The target is a DUF2187 domain-containing protein from Bacillales.

Target sequence: MTEETEKVSKGKKADVGDTISILSGSEKGKKGRVIVVRDNSVIVELGINPKKDEPIKTVISHKRYKVVK

Starting nanobody, numbered sequentially along the chain: QVQLVESGGGSVQAGGSLRLSCAASGSTSNIIAMGWFRQAPGKEREGVAALSVLSGTTYYADSVKGRFTVSLDNAKNTVYLQMNSLKPEDTALYYCAAYVLERSSRRAAELPTYWGQGTQVTVSA

This is the structural model for those sequences.
């Protein structure tokens, strides 16, 4: 009954190049590719904003994403 | 390393359409996003449209929204820019760009950008 809380399927840290899905916060539901793995977080690339001529990067705690594929 | 080859540029009258193509070759499995940029004489280069390969999410400059469509054929590693309702202001050299994930260590990757040579689009009144 409560298993659909959208909570968190985690405990598994991503590696560089993995695809992840963001589980919470303003970017919930977005997918991205891991470019840096830190002890407590990853840096994820989410796309390119052509207005800014720069990639869209964000830092996501290991507890706020799920590795997908 | 990735090579990009653009095609489809040319001359067209205002109101017309053109379709640009950019075929990627080489180490294409780690392309994470592709996009189109343009530069008119005497102006700074500006981003036109981009697509995330993974999500299919697209971005458009305000000046082209509703007229241009970016799309991807994954089987051919080719990104397209469909340009409709062209205006003289769209006249520019159009460049394809690819952002490629390249591992630099066990815990990090770089995101170098690869560029095509550009293809000219000229829209006459």
């Amino acid at each position: 009954m409560t298993e659909e809380t959208e909570k968190v399927s985690k405990g598994k840290k991503a590696d560089v190049g993995d695809t992840i899905s963001i589980l919470s916060g303003s970017e919930k539901g977005k997918k991205g590719r891991v470019i840096v793995v830190r002890d407590n977080s990853v840096i994820v690339e989410l796309g390119i904003n052509p207005k800014k001529d720069e990639p869209i990067k964000t830092v996501i705690s290991h507890k706020r994403y799920k590795v997908v594929k | 390393q990735v090579q990009l080859v653009e095609s489809g540029g040319g001359s067209v009258q205002a109101g017309g359409s053109l379709r640009l193509s950019c075929a990627a070759s080489g180490s294409t499995s780690n392309i994470i996003a592709m996009g189109w940029f343009r530069q008119a004489p005497g102006k700074e280069r500006e981003g036109v449209a981009a697509l995330s390969v993974l999500s299919g999410t697209t971005y458009y400059a305000d000046s082209v929204k509703g007229r241009f469509t970016v799309s991807l054929d994954n089987a051919k590693n080719t990104v397209y820019l469909q340009m409709n309702s062209l205006k003289p202001e769209d006249t520019a050299l159009y460049y394809c760009a690819a952002y490629v994930l390249e591992r630099s260590s066990r815990r990090a990757a770089e995101l170098p950008t690869y560029w095509g040579q550009g293809t000219q689009v000229t829209v006459s009144a």

All structures and binding outcomes here are computational predictions, and none has been measured.

## Step 1: Tyr59 and Ala109

The model suggests that threonine in place of the binder's Tyr59, with tyrosine in place of Ala109, lowers affinity. In the starting design, Tyr59 in CDR2 rests against the target's Ile48, Pro50 and Ile56, while Ala109 in CDR3 forms a backbone hydrogen bond with target Ile35. The variant cannot be placed reliably. Shrinking one side chain may sacrifice packing, and enlarging the other may crowd the backbone pairing. The starting design remains the current lead.

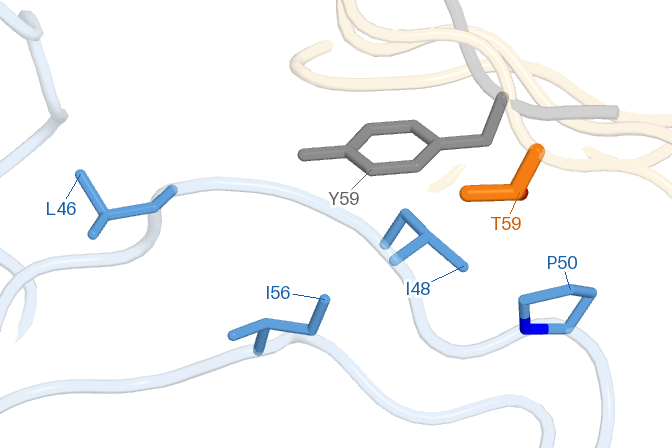
Threonine in place of Tyr59 near target Ile48, Pro50 and Ile56, with the old side chain gray, the new one orange and target residues blue. Each close-up shows one of several predicted models, with close polar atoms joined by dashes; only those that persist from model to model count as bonds in the text.

## Step 2: Ile32 and Leu54

With tyrosine in place of Ile32 and aspartate in place of Leu54, predicted binding moves upward. Tyr32 in CDR1 lies against the target's Arg33 and Glu45, as isoleucine did. In CDR2, Leu54 only packed against target Thr19, Lys31 and Gly32, whereas Asp54 hydrogen-bonds to Thr19 and forms a salt bridge with Arg33.

The binder also shifts. The backbones of its Ser29 and Ile31 gain hydrogen bonds to target Arg33, framework Phe37 moves from target Asp53 to Pro50, and Ala50 and Tyr59 leave target Ile48. Better polar pairing around the arginine plausibly helps, though the substitutions share the credit. Both enter the current lead.

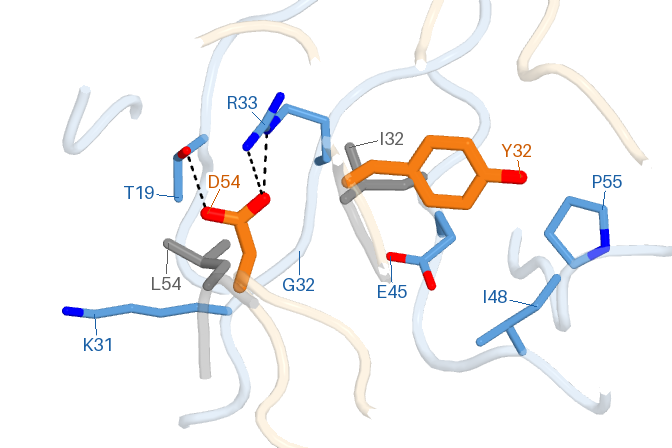
Aspartate in place of Leu54 and tyrosine in place of Ile32, with target Thr19, Arg33 and Glu45.

## Step 3: Tyr32

Histidine in place of Tyr32 is a probable impairment, and a large one. The tyrosine covers the target's Arg33 and Glu45, and with histidine the model finds no dependable binding arrangement. A smaller, more polar ring may cover these long side chains less well. Tyr32 stays.

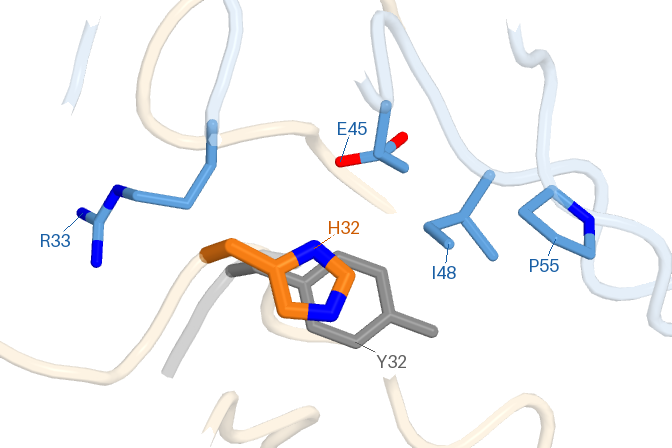
Histidine in place of Tyr32, near target Arg33, Glu45 and Ile48.

## Step 4: Asp54 and Tyr99

Introducing glutamine in place of Asp54 and tryptophan in place of Tyr99 is expected to weaken binding greatly. The variant has no trustworthy placement. Neutral glutamine cannot reproduce the salt bridge to target Arg33, and tryptophan may be too bulky where Tyr99 in CDR3 meets target Ile48. Either could be responsible, and neither is kept.

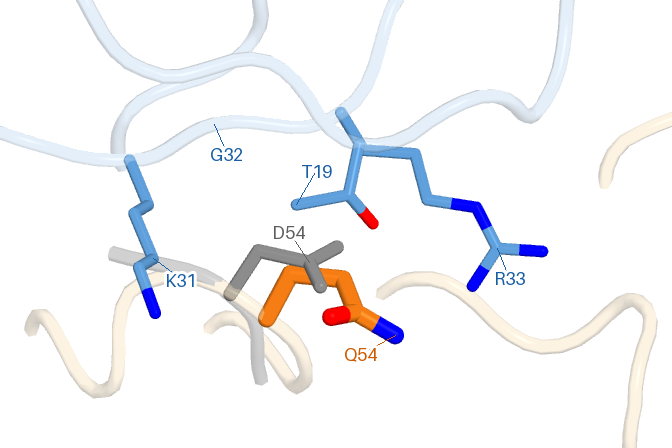
Glutamine in place of Asp54, near target Thr19, Gly32 and Arg33.

## Step 5: Tyr59

The model suggests that tryptophan in place of Tyr59 leaves affinity higher than before. Both rings lie along the target loop formed by Asn49, Pro50 and Lys51, but tryptophan adds a hydrogen bond to Asn49. Aromatic faces pack well against proline, so the broader ring and the extra bond are both plausible contributors. Trp59 joins the current lead.

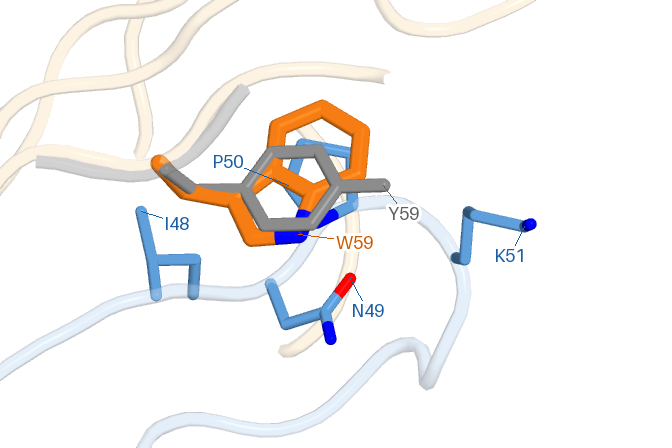
Tryptophan in place of Tyr59, beside target Asn49, Pro50 and Lys51.

## Step 6: Ala108

For arginine in place of Ala108, the predicted direction is steeply downward. The small CDR3 alanine sits against the target's Ile35, and the variant yields no credible complex. A long, charged side chain seems hard to accommodate in the loop as it stands here, so the current lead is unchanged.

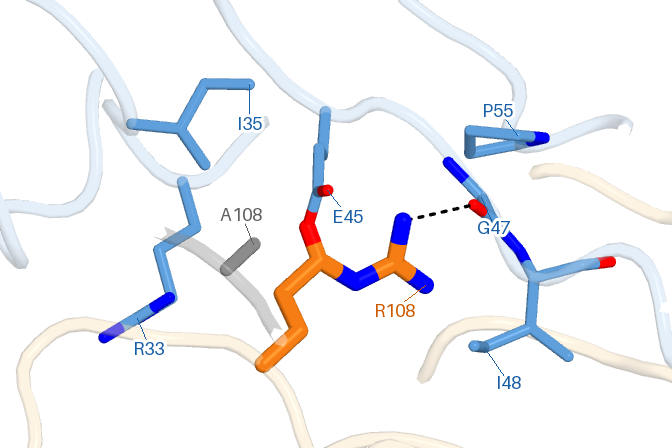
Arginine in place of Ala108, with target Arg33, Ile35 and Glu45.

## Step 7: Arg107 and Ala108

Lysine in place of Arg107, together with arginine in place of Ala108, is a probable severe impairment. Arg107 has no stable contact with the target in the current lead, while Ala108 touches target Ile35. The binder's position is again uncertain, so the lysine apparently does not make up for Arg108 in this sequence. The pair is set aside.

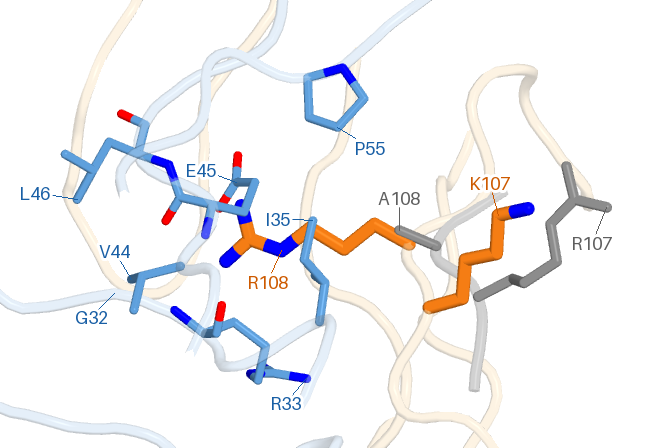
Lysine in place of Arg107 and arginine in place of Ala108, overlaid on the earlier complex with target Ile35 and Glu45.

## Step 8: Tyr32, Leu101 and Arg106

Introducing valine in place of Tyr32, phenylalanine in place of Leu101 and methionine in place of Arg106 is predicted to lower binding sharply. In the current lead, Tyr32 covers the target's Arg33 and Glu45, Leu101 meets its Val16 and Ile35, and Arg106 also reaches Val16. No reliable complex emerges. Lost coverage at 32, extra bulk at 101 or lost charge at 106 could each matter, and all three substitutions are dropped.

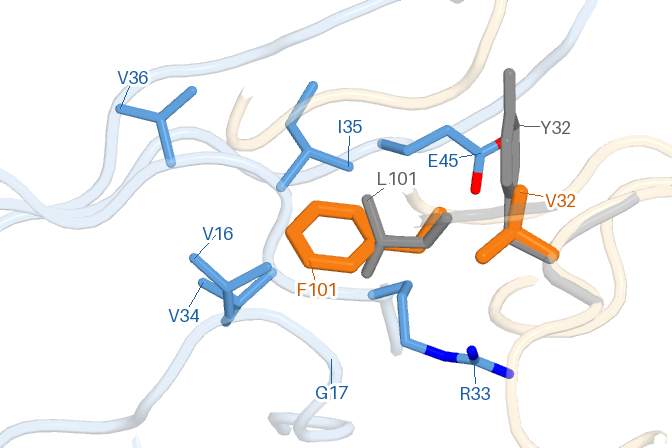
Phenylalanine in place of Leu101 and valine in place of Tyr32, overlaid on the earlier complex with target Val16, Arg33 and Ile35.

## Step 9: Arg107

The model suggests that lysine in place of Arg107 leaves affinity about where it was. The arginine has no lasting partner on the target, and the lysine only grazes target Ile35. Exchanging one positive side chain for another at a loosely engaged position appears to matter little, which points to Arg108 as the difficulty in step 7. The current lead keeps Arg107.

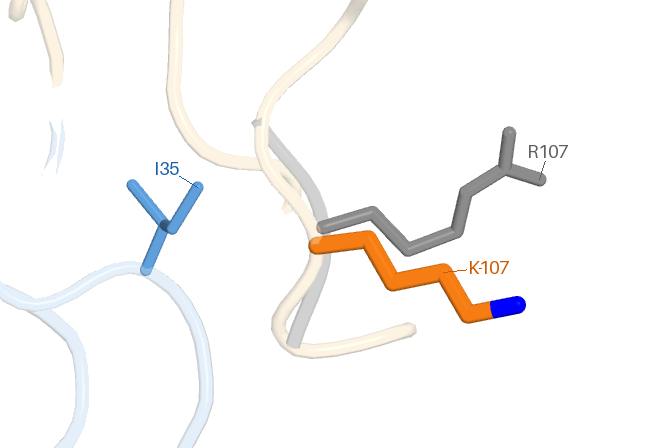
Lysine in place of Arg107, near target Ile35.

## Step 10: Asn30, Ile31 and Ser52

With tryptophan in place of Asn30 and tyrosines in place of Ile31 and Ser52, computed binding falls steeply. Asn30 brushes the target's Arg33, the backbone of Ile31 hydrogen-bonds to that arginine, and Ser52 hydrogen-bonds to target Glu45. The model cannot settle on a placement for the variant. Three large rings may overcrowd a region held by close polar contacts, though their effects cannot be separated. None is retained.

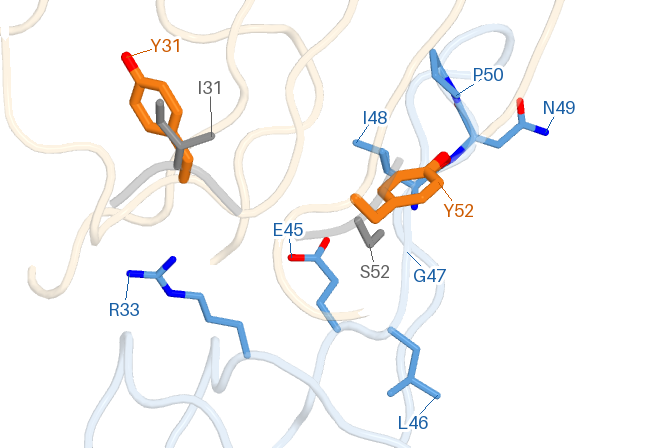
Tyrosines in place of Ser52 and Ile31, with target Arg33, Glu45 and Leu46.

## Step 11: Glu102, Arg107 and Ala108

Arginine in place of Glu102, lysine in place of Arg107 and arginine in place of Ala108 together make a probable large improvement. Lys107 now pairs its backbone with target Val37, packs against that residue and forms a salt bridge with target Asp39. Arg108 only skims target Val16, Ile35 and Val36, while the binder's Ala109 regains its backbone bond to Ile35. Binder Leu101 and Ala50 pick up target Gly17 and Ile48, respectively. Binder Glu110 also leaves target Glu54, removing a close pair of negative charges, although binder Asp54 loses some packing on target Arg33.

This variant differs from that of step 7 only by Arg102, so that substitution is decisive alongside the other two. Yet neither glutamate nor arginine at 102 holds a stable target contact, so its own contacts do not explain the result. The charge reversal may act indirectly, letting CDR3 settle along the target strand. All three substitutions pass into the current lead.

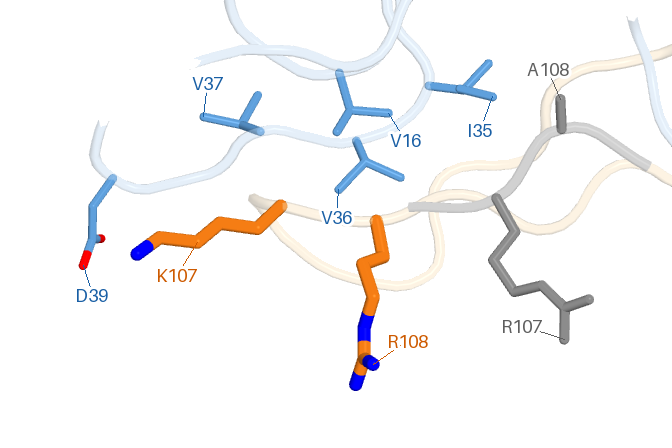
Lysine in place of Arg107 and arginine in place of Ala108, with the earlier binder overlaid on the new complex near target Ile35, Val37 and Asp39.

## Step 12: Tyr32, Asp54 and Trp59

Introducing isoleucine in place of Tyr32, alanine in place of Asp54 and tyrosine in place of Trp59 is expected to reduce binding greatly. Ile32 still meets the target's Arg33 and Glu45 but misses Ile48, which Tyr32 reaches in the current lead. Ala54 loses the hydrogen bond to target Thr19 and the salt bridge to Arg33. Tyr59 touches only Pro50 of the three target loop residues that tryptophan covers.

New hydrogen bonds from binder Asn30 to target Arg33 and from binder Tyr99 to target Asp53 apparently cannot offset these and other losses. The current lead stands.

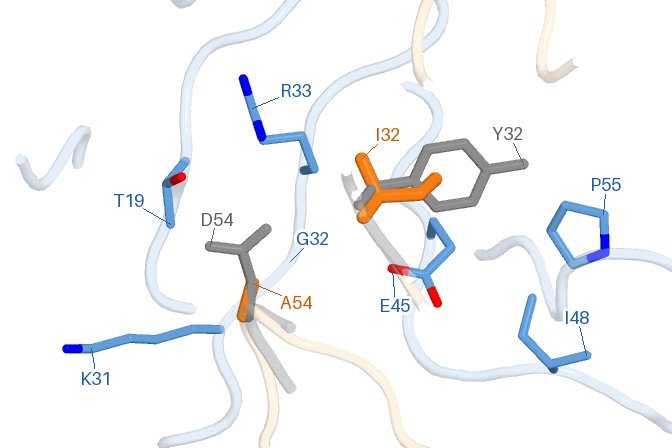
Alanine in place of Asp54 and isoleucine in place of Tyr32, with target Thr19, Arg33, Glu45 and Ile48.

## Step 13: Ser52

The model suggests that threonine in place of Ser52 leaves affinity far lower than before. The CDR2 serine hydrogen-bonds to the target's Glu45, and although threonine keeps a hydroxyl, the variant has no convincing fit. Its extra methyl group may crowd the site or turn the hydroxyl away. Ser52 stays.

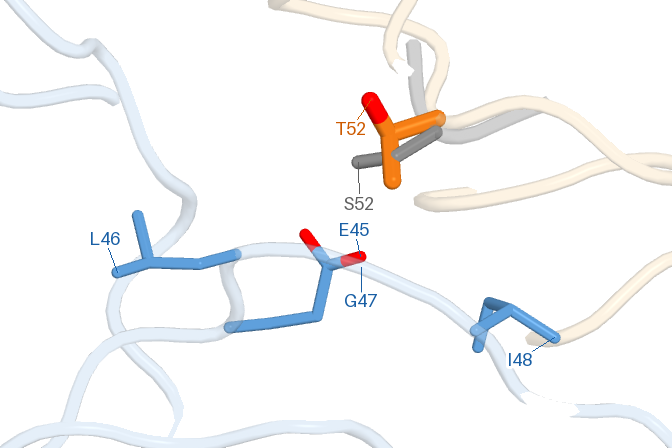
Threonine in place of Ser52, overlaid on the earlier complex with target Glu45, Leu46 and Gly47.

## Step 14: Ser55

For glutamate in place of Ser55, the predicted trend is strongly downward. This CDR2 serine pairs its backbone with target Lys31, hydrogen-bonds to the backbone of target Leu46 and packs against that leucine. The variant's placement is unresolved. Glutamate is probably too long for such close quarters, and its carboxylate cannot donate a hydrogen bond as a hydroxyl can. The serine is kept.

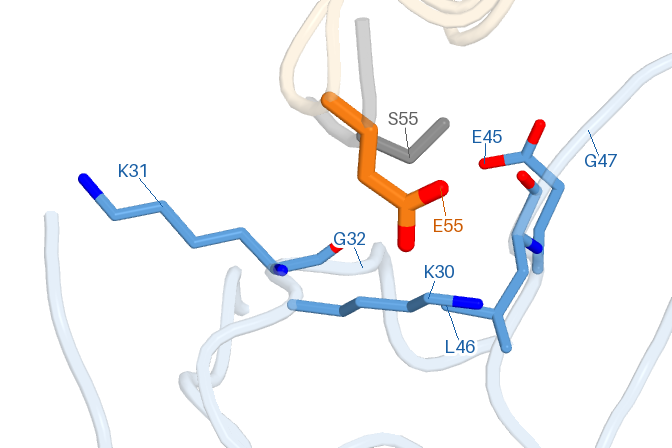
Glutamate in place of Ser55, overlaid on the earlier complex with target Lys31, Glu45 and Leu46.

## Step 15: Asp54

Glutamate in place of Asp54 is a probable major impairment. The charge is preserved, yet no dependable complex results. Aspartate reaches both Thr19 and Arg33 of the target, and one more methylene may push the carboxylate out of line with them. Length seems to matter as well as charge, and Asp54 remains.

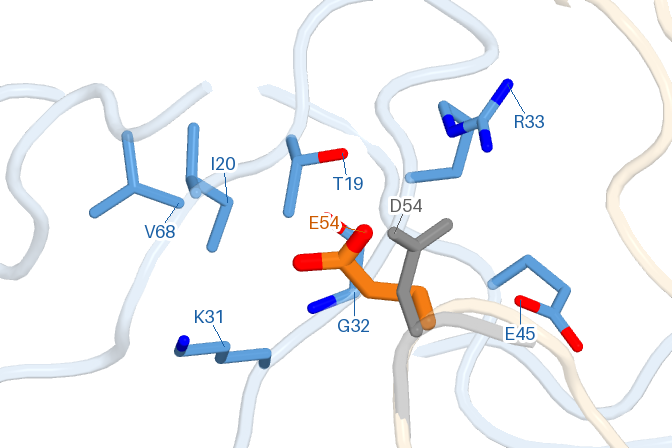
Glutamate in place of Asp54, overlaid on the earlier complex with target Thr19, Gly32 and Arg33.

## Step 16: Ser29

Introducing alanine in place of Ser29 is predicted to leave binding essentially intact. This CDR1 position hydrogen-bonds to the target's Arg33 through its backbone, which alanine does equally well. The hydroxyl appears dispensable, but with no clear gain the current lead keeps serine.

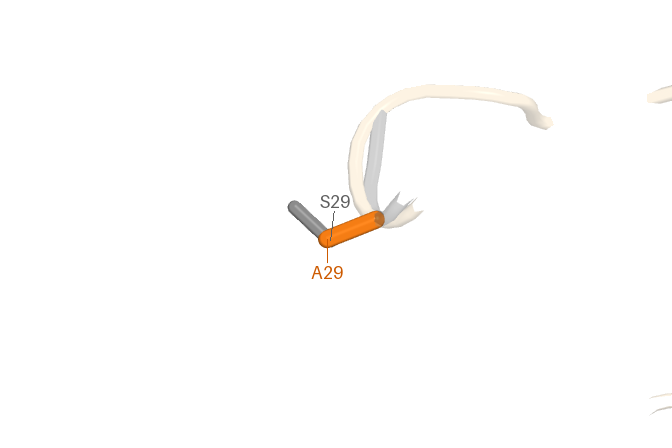
Alanine in place of Ser29, with no target residue near enough to be drawn.

## Step 17: Leu111

The model suggests that lysine in place of Leu111 leaves affinity much lower. The CDR3 leucine nestles against the target's Ile35 and Pro55, whereas lysine lies against target Asp53 instead. The binder shifts, and its Ser29, Ile31 and Tyr32 all lose their contacts with target Arg33. Leucine seems to be a hydrophobic anchor whose removal disturbs CDR1 as well, and it is retained.

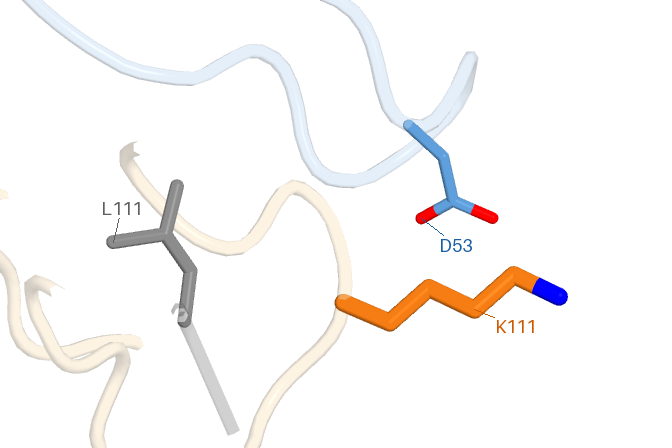
Lysine in place of Leu111 near target Asp53, with the earlier binder overlaid on the new complex.

## The resulting design

The best design overall comes from step 11 and carries Tyr32, Asp54, Trp59, Arg102, Lys107 and Arg108. Its interface is modelled with confidence, and it is predicted to bind far better than the starting nanobody.

Final sequence: QVQLVESGGGSVQAGGSLRLSCAASGSTSNIYAMGWFRQAPGKEREGVAALSVDSGTTWYADSVKGRFTVSLDNAKNTVYLQMNSLKPEDTALYYCAAYVLRRSSRKRAELPTYWGQGTQVTVSA

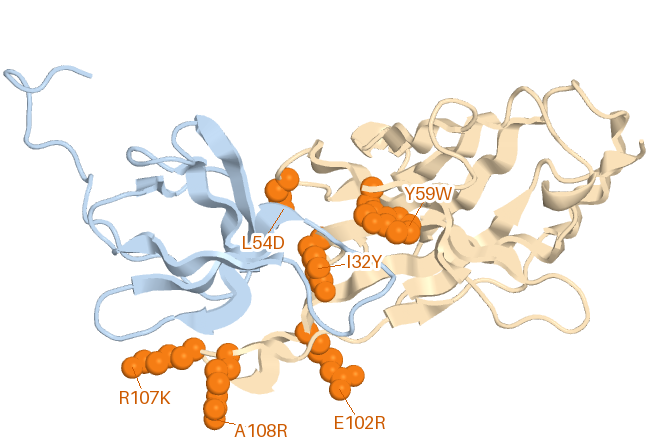
The whole final complex, with the target pale blue, the binder pale orange and side chains that differ from the start as orange spheres.

## What this target wants from a binder

Around the target's Arg33 and Glu45, the predictions favor a precise polar fit. Binder Asp54 links target Thr19 and Arg33, the backbones at 29 and 31 also hold Arg33, and Tyr32 provides broad cover. Small serines at 52 and 55 suit target Glu45 and the backbone of Leu46.

The target's loop from Ile48 to Lys51 appears to prefer aromatic surface, supplied by binder Trp59, Tyr99 and Phe37. Along the target strand from Ile35 to Val37, the predictions favor backbone pairing through Lys107 and Ala109, a positive charge facing target Asp39, and leucines at 101 and 111 against target Ile35.

They argue against histidine at binder position 32, longer or branched replacements at 52 and 55, glutamate at 54 and lysine at 111. Arg108 is favored only in the company of Arg102 and Lys107, so the three are best carried together.